The starting design was a 91-residue minibinder that lay against its target, an FeS cluster biogenesis domain-containing protein from Bacillota, mainly through one strand and two helices.

Target sequence: MIKLEISKEARDYILNNIDAITVESISMASCCGYSNEPVVFEYKPSAPEHYEEVIAGGIKVYVFKEGAVVAPGGARICLADNNSPFKWLNIEGLRYKDYFGGIPESD

Starting binder sequence: SKRYEIEKGDDIRLVIYRDDNGNKVFDYQEGDVTVEIVIDKDGKIKVRIADPDSDIEYDVETEEDVAELLKSQKVNALLTLFRRNPSLLDQ

Backbone model:
């Protein structure tokens, strides 16, 4: 079970706007490298079986489970805005295993 | 040319590149929805949003207006990718 916290600001934002959020493992590739990064989306996944469902602050959070590595202190979702007119959700304390050559690790 | 790819299986895919005319192009797909953003050398922005039922092109003045359009059209996943990677919006 993933230890997950949500900041007060993020919780207030989520409850005013959406019913559930999803943490995805997003593959990012360029000419110089490849990584899998955790990204928080404001939707429910279409295939929830690939996710661990976590209740944090009264909010259902879907966390993509393949390759997830959680820091010892747990993961935390926060609200960020970078001085822009709109906000987004960020997550810390979670990373995903990288797969070189574009071939994901499978079990 | 510069090329950048972001993906989650077949569910989310974003490709960013410069075309032969020097335009910065964002080709995005989420399920049945596609979004193409083209920014020309003068900063003019065209956004095309398509699904099985509609296919609409918008002329947009600023990057902030792109964000508002994407939010109004419920393409929030693309917005999330841009905010997480703010350098993607730079010229």
């Amino acid at each position: 079970m993933i230890k997950l916290e949500i900041s007060k600001e993020a919780r207030d934002y989520i409850l005013n706007n959406i019913d559930a959020i999803t943490v995805e493992s997003i593959s990012m590739a360029s000419c110089c490298g490849y990584s899998n990064e955790p990204v928080v989306f404001e939707y429910k996944p279409s295939a929830p079986e690939h996710y661990e469902e976590v209740i944090a602050g009264g909010i259902k959070v879907y966390v993509f489970k393949e390759g997830a590595v959680v820091a010892p202190g747990g993961a935390r979702i926060c609200l960020a805005d970078n001085n822009s007119p709109f906000k987004w959700l960020n997550i810390e304390g979670l990373r995903y295993k990288d797969y070189f050559g574009g071939i994901p690790e499978s079990d | 040319s510069k090329r950048y790819e972001i993906e989650k299986g077949d569910d989310i895919r974003l490709v960013i590149y410069r075309d032969d005319n020097g335009n910065k192009v964002f080709d995005y797909q989420e399920g049945d929805v596609t979004v193409e953003i083209v920014i020309d050398k003068d900063g003019k922005i065209k956004v095309r949003i398509a699904d099985p039922d509609s296919d609409i092109e918008y002329d947009v003045e600023t990057e902030e207006d792109v964000a508002e359009l994407l939010k109004s059209q419920k393409v929030n996943a693309l917005l999330t990718l841009f905010r997480r990677n703010p350098s993607l919006l730079d010229q």

All structures and effects were computed rather than measured, each effect coming from a comparison of predicted interfaces.

The binder's first strand paired with a target strand, Glu5 and Glu7 making backbone hydrogen bonds to the target's Ala29 and Ser27. The binder's Ile12, Ala77, Thr80 and Leu81 gathered around target Phe41, while its Ala67, Leu79 and Arg83 met Phe86 in a target loop. Each variant was made from the best design so far, called the parent sequence.

## Variant 1: R83G

Arg83, in the binder's second helix, rested against target Phe86 and Trp88. R83G was flagged as making little difference to predicted affinity and was not kept. Glycine only grazed those rings, but binder Glu63 now reached Phe86, perhaps compensating.

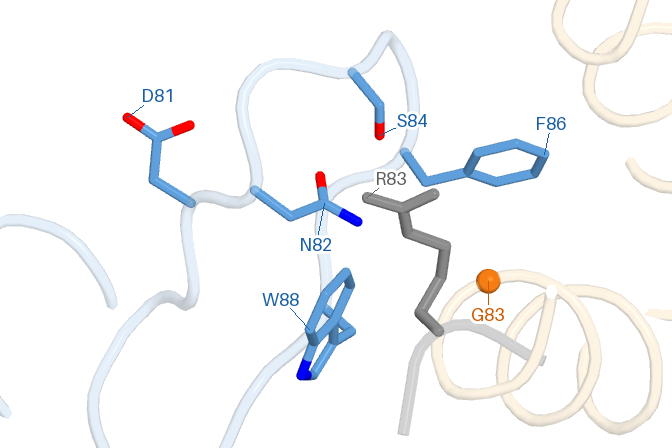
R83G, with the old side chain gray, the new residue orange, and target residues including Phe86 and Trp88 blue. Each close-up shows one of several predicted models, with close polar atoms joined by dashes; a bond that most other predictions lack is treated as absent in the text.

## Variant 2: N85M

Asn85, in the same helix, lightly brushed target Met28. The predicted verdict on N85M was an improved binder, and it became the parent sequence. Met85 made no steady target contact, but the pose shifted. Binder Arg83 gained a salt bridge to target Glu42 and binder Ser87 met target Trp88, while binder Arg84 lost its hydrogen bond to the backbone of target Pro38. The benefit was probably indirect.

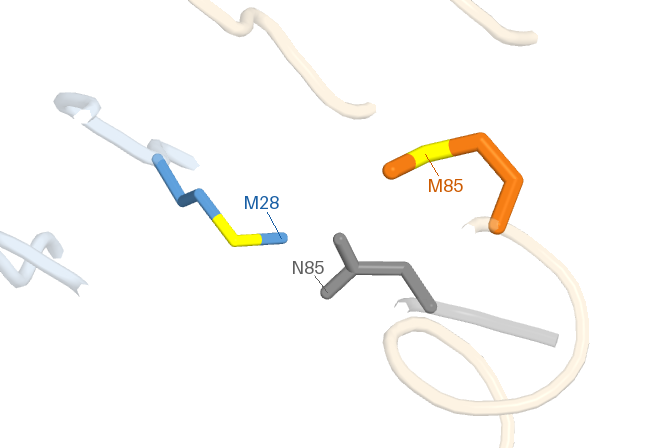
N85M beside target Met28.

## Variant 3: E7M/R84V

Binder Glu7 paired with target Ser27, and binder Arg84 lay against target Trp88. E7M/R84V was expected to leave the complex about as stable and was not kept. Both contacts survived, plausibly because strand pairing uses the backbone and valine can still offer an aromatic ring a nonpolar surface.

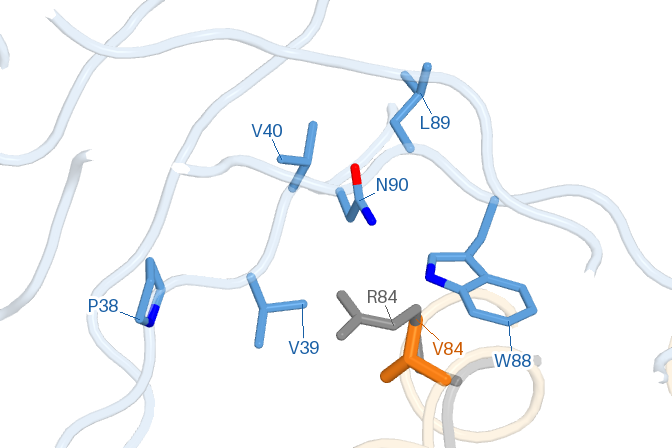
R84V with target residues including Val39, Trp88 and Leu89.

## Variant 4: K8M/F82I

Binder Lys8 lay across target Glu24 and Ile26, and binder Phe82 touched target Phe86. K8M/F82I was flagged for a large predicted affinity loss and discarded. No reliable pose emerged. Removing either the positive charge near Glu24 or the aromatic partner of Phe86 could have been responsible.

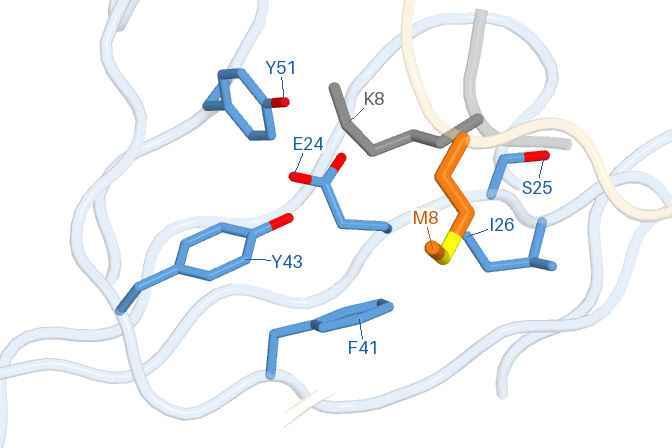
K8M laid onto the parent's pose, near target Glu24 and Ile26.

## Variant 5: E7R/L81T

Binder Glu7 bonded to the backbone of target Ser27, and binder Leu81 pressed against target Phe41. The predicted verdict on E7R/L81T was a severely impaired binder, so the parent sequence stood. The variant could not be placed with confidence. Smaller, more polar threonine may have covered Phe41 poorly, although this pair alone could not assign the blame.

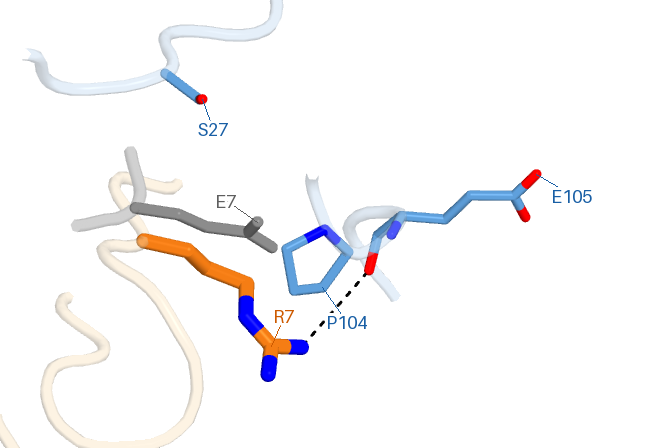
E7R with target Ser27, Pro104 and Glu105.

## Variant 6: Y4M

Tyr4, in the binder's first strand, rested on target Ser30. Y4M was expected to leave binding essentially unchanged and was not kept. Methionine only skimmed target Ala29 and Ser30, and the binder's Ile6 and Ser87 lost touch with target Met28 and Trp88. These contacts apparently contributed little here.

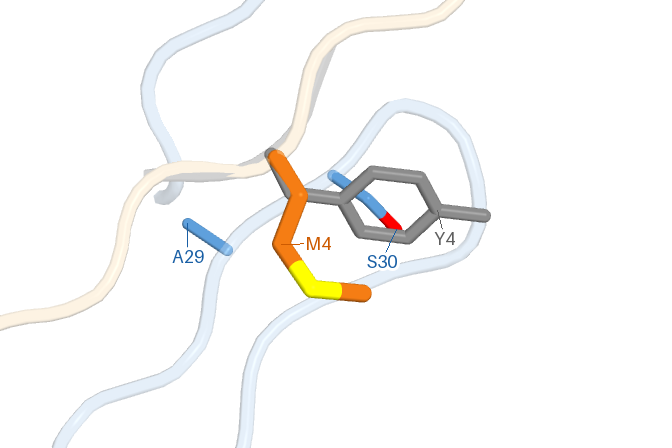
Y4M beside target Ala29 and Ser30.

## Variant 7: A67L/L81P

Ala67, in the binder's first helix, touched target Phe86, while binder Leu81 covered target Phe41. A67L/L81P was flagged for a steep fall in predicted affinity and dropped. Its pose was uncertain. Proline lacks the amide hydrogen needed within a helix, and leucine might have crowded Phe86, so either substitution could have done harm.

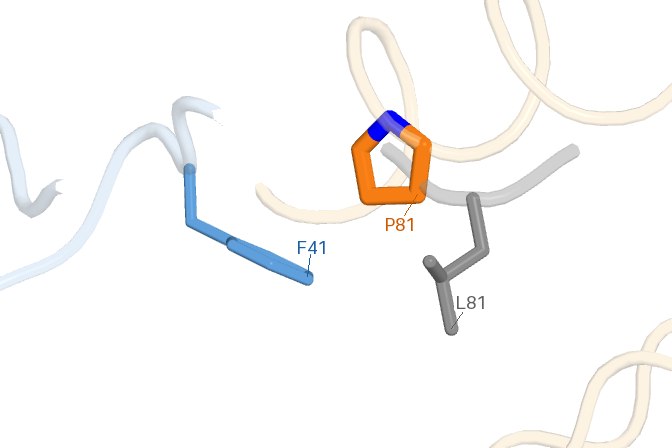
L81P beside target Phe41.

## Variant 8: K2V/T80N

Lys2, in a binder loop, had no stable target contact, whereas binder Thr80 sat against target Phe41. K2V/T80N was predicted to be a much poorer binder and was rejected. No dependable pose was found. Position 80 was the likelier cause, since asparagine would put a polar amide beside the ring, but its effect was not isolated.

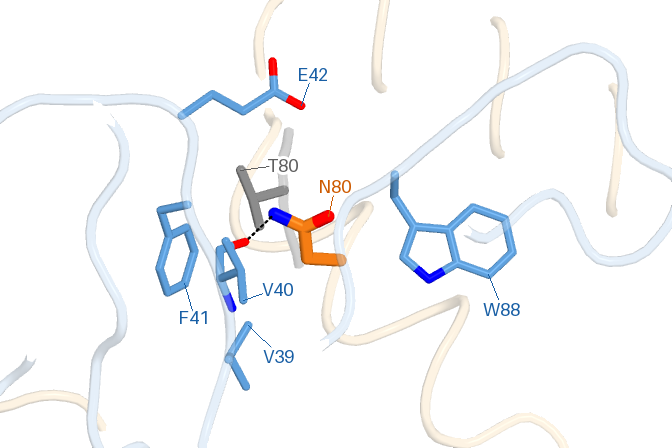
T80N with target residues including Val40, Phe41 and Glu42.

## Variant 9: K8N/L88F

Binder Lys8 contacted target Glu24 and Ile26, and binder Leu88 met target Met28. K8N/L88F was expected to weaken the complex greatly and was discarded. The binder's placement was unresolved. A second loss involving Lys8 suggested that its length or charge mattered, though both variants carried another substitution.

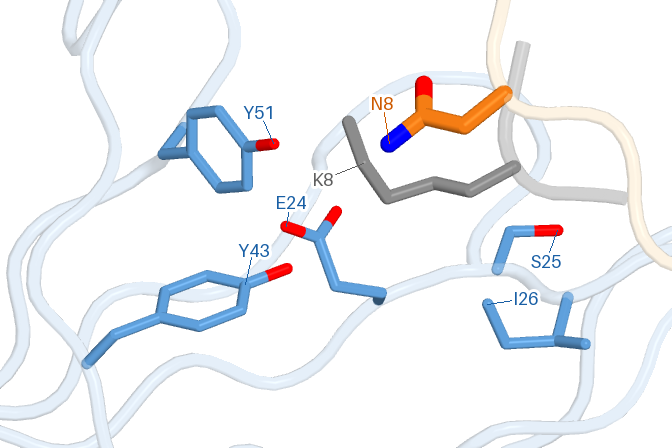
K8N superimposed on the parent's pose, near target Glu24 and Ile26.

## Variant 10: E7R/L79Y

Binder Glu7 paired with target Ser27, while Leu79 of the second helix no longer touched the target consistently. E7R/L79Y was flagged for a predicted affinity gain and became the parent sequence. Arg7 kept the pairing, Tyr79 grazed target Glu42, and binder Arg83 gained a hydrogen bond to the backbone of target Lys87. Neither substitution could be credited alone, but the tolerance of Arg7 pointed to L81T as the problem in variant 5.

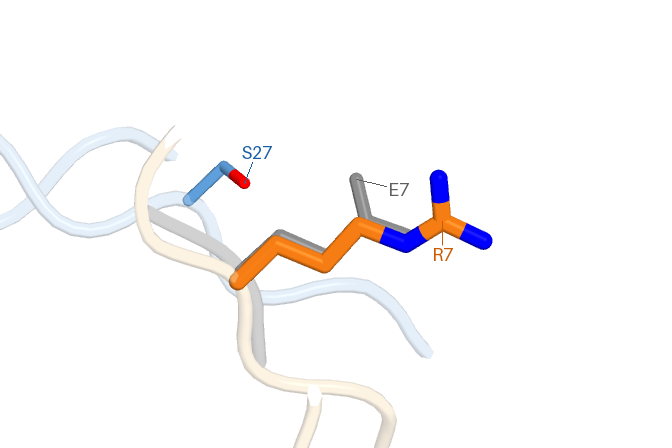
E7R beside target Ser27.

## Variant 11: R83K/P86V

Binder Arg83 now touched target Phe86, formed a salt bridge with target Glu42, and hydrogen-bonded to the target's Tyr13 and Lys87 backbone. Binder Pro86 had no steady partner. The predicted verdict on R83K/P86V was a better binder, and both substitutions were carried forward.

Lys83 preserved arginine's interactions, and Val86 reached target Phe86. Binder Arg84 gained contact with target Val39 and a hydrogen bond to the backbone of target Leu89, while the binder's Met85 replaced its Leu88 against target Met28. Removing proline may have let the helix settle better, although the two effects were not separated.

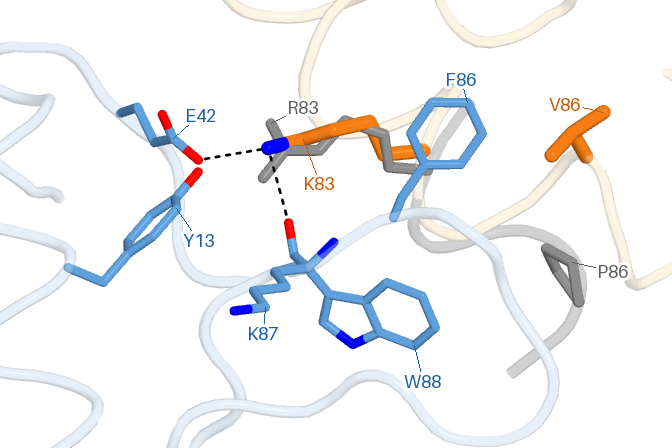
R83K/P86V with target Tyr13, Glu42, Phe86, Lys87 and Trp88.

## Variant 12: R3F/K83Q

Arg3, in a binder loop, brushed target Ala29 through Cys31, and binder Lys83 engaged target Tyr13, Glu42, Phe86 and Lys87. R3F/K83Q was expected to weaken the complex and was not kept. Phe3 remained peripheral, while Gln83 retained only the Phe86 contact. The binder's Glu63 and Val86 also left that ring. Loss of lysine's polar network was the likely cause, despite a new salt bridge from binder Lys71 to target Glu42.

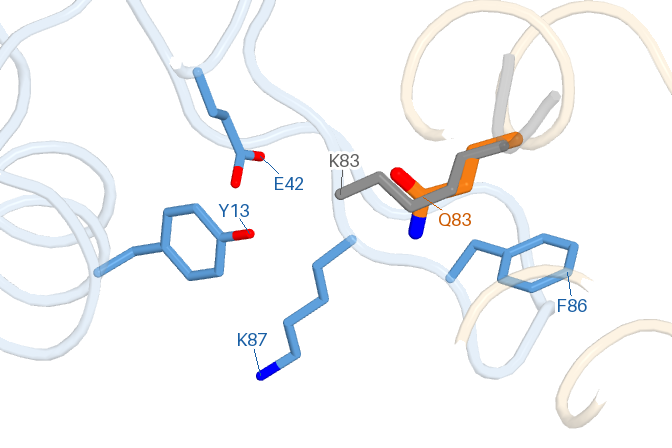
K83Q with target Tyr13, Glu42, Phe86 and Lys87.

## Variant 13: R7S

Binder Arg7 paired with target Ser27. R7S was flagged as roughly neutral for predicted affinity, and the parent sequence stood. Serine made the same backbone hydrogen bond, again suggesting that this side chain mattered little.

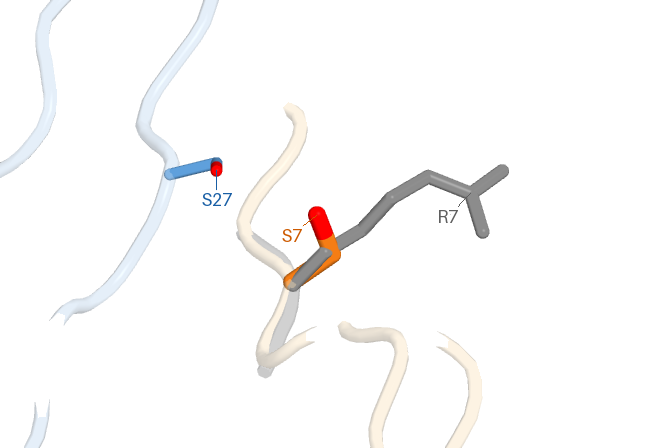
R7S beside target Ser27.

## Variant 14: E64R/T80R

Glu64, in the binder's first helix, lay against target Pro85 and Phe86, and binder Thr80 against target Phe41. The predicted verdict on E64R/T80R was a far weaker binder, and it was dropped. No trustworthy pose remained. A long, charged arginine might have fitted poorly at either nonpolar patch.

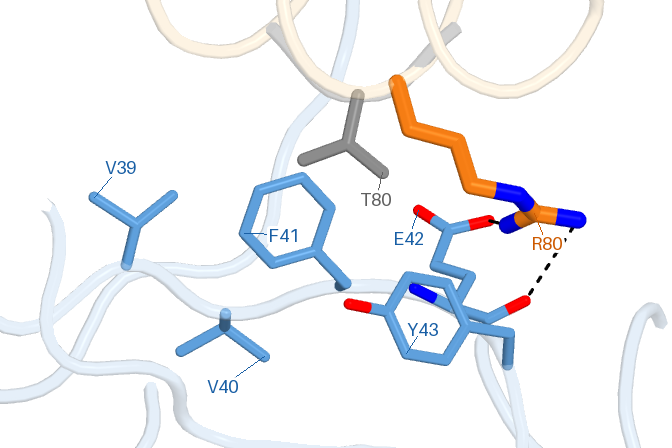
T80R with target Val39 through Tyr43.

## Variant 15: E64D

Binder Glu64, against target Pro85 and Phe86, was next changed alone. E64D was expected to weaken the complex sharply and was rejected. Aspartate still touched both residues, but binder Glu63 left target Phe86, and the binder's Lys83 and Arg84 lost their hydrogen bonds to target Tyr13 and Leu89. Shortening the side chain by one methylene may have disturbed the seating of both helices.

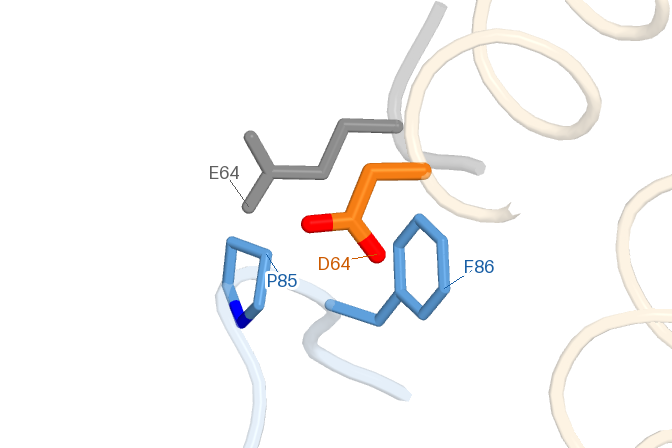
E64D beside target Pro85 and Phe86.

## Variant 16: Y4R/E64R

Binder Tyr4 touched target Ser30, and binder Glu64 touched target Pro85 and Phe86. Y4R/E64R was flagged as having little effect on predicted affinity and was not kept. Arg4 stayed on Ser30, and Arg64 hydrogen-bonded to the Pro85 backbone. Binder Ile6 lost contact with target Met28, and binder Arg84 lost its bond to target Leu89. Reach thus seemed more important than charge at position 64, making T80R the likelier culprit in variant 14.

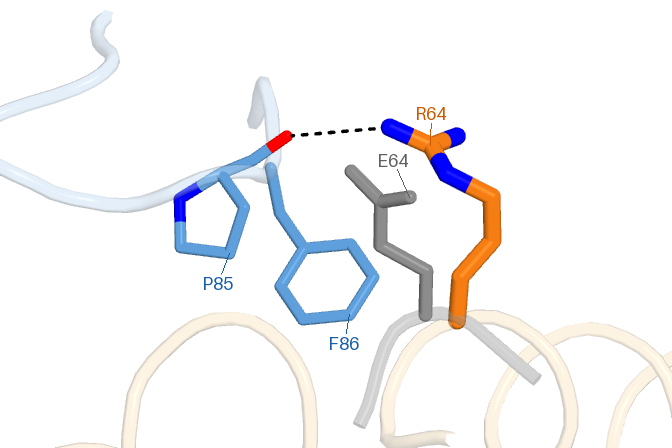
E64R beside target Pro85 and Phe86.

## Variant 17: T80V

Binder Thr80 rested against target Phe41. The predicted verdict on T80V was an improved binder, and it became the parent sequence. Valine contacted both Phe41 and target Glu42. Exchanging a hydroxyl for a methyl preserved the branched shape and probably suited the aromatic surface better.

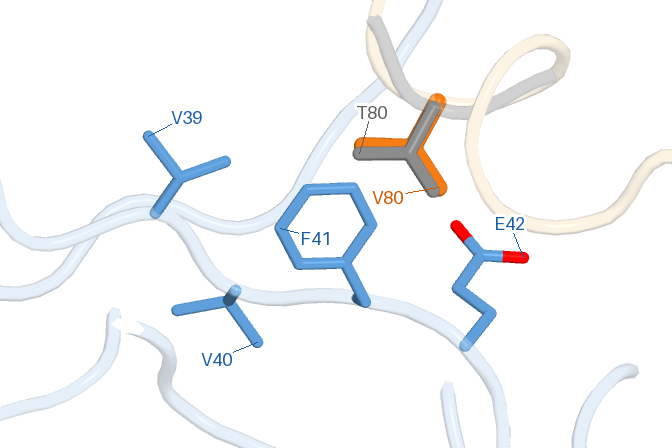
T80V with target Val39 through Glu42.

## Variant 18: Y4F

Binder Tyr4 still lay on target Ser30. Y4F was expected to leave the complex about as strong and was not kept. Phenylalanine held the same contact, so the hydroxyl appeared dispensable.

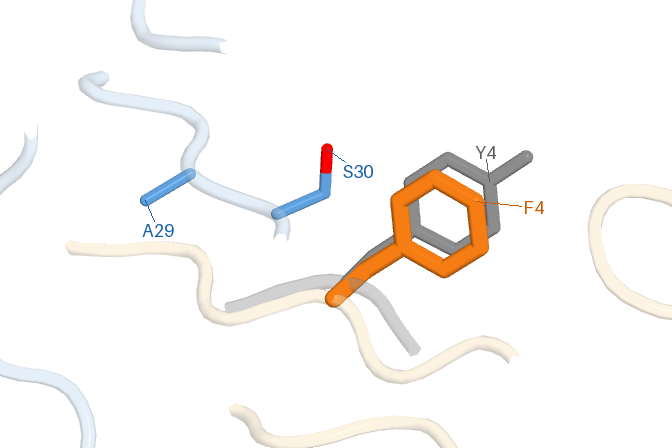
Y4F beside target Ala29 and Ser30.

## What the target favored

The best design was variant 17, carrying E7R/L79Y/T80V/R83K/N85M/P86V. It was predicted to bind far better than the starting design, with a confidently modelled interface.

Final binder sequence: SKRYEIRKGDDIRLVIYRDDNGNKVFDYQEGDVTVEIVIDKDGKIKVRIADPDSDIEYDVETEEDVAELLKSQKVNALYVLFKRMVSLLDQ

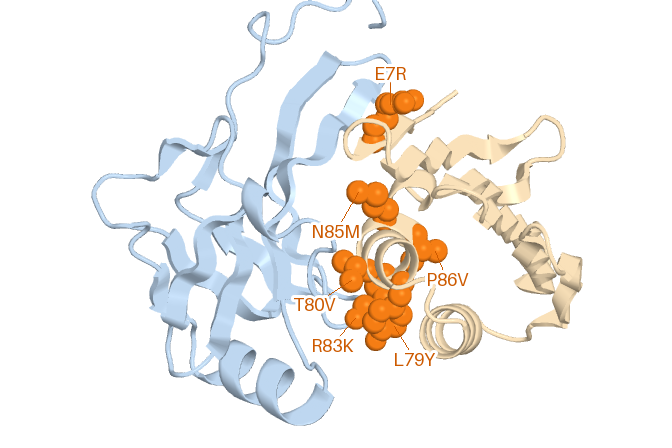
The final complex, with the target pale blue, the binder pale orange, and side chains that differ from the start as orange spheres.

The predictions favored nonpolar cover for two target rings: Phe41 by the binder's Ala77, Val80 and Leu81, and Phe86 by its Ala67 and Val86. Compact, hydrophobic valine did best at binder position 80, and position 64 appeared to need the reach of glutamate or arginine. Once the pose had shifted, a positive residue at binder position 83 seemed preferred, linking target Glu42, Tyr13 and Lys87. Nearby, binder Arg84 hydrogen-bonded to target Leu89 and Asn90.

Along the binder's first strand, the predictions favored backbone pairing at positions 5 and 7, tolerated varied side chains at 4 and 7, and supported keeping Lys8, which ultimately formed a salt bridge with target Glu24. They argued against aspartate at binder position 64. Less certainly, because the evidence came from paired substitutions, they also disfavored asparagine or arginine at 80, threonine or proline at 81, and glutamine at 83.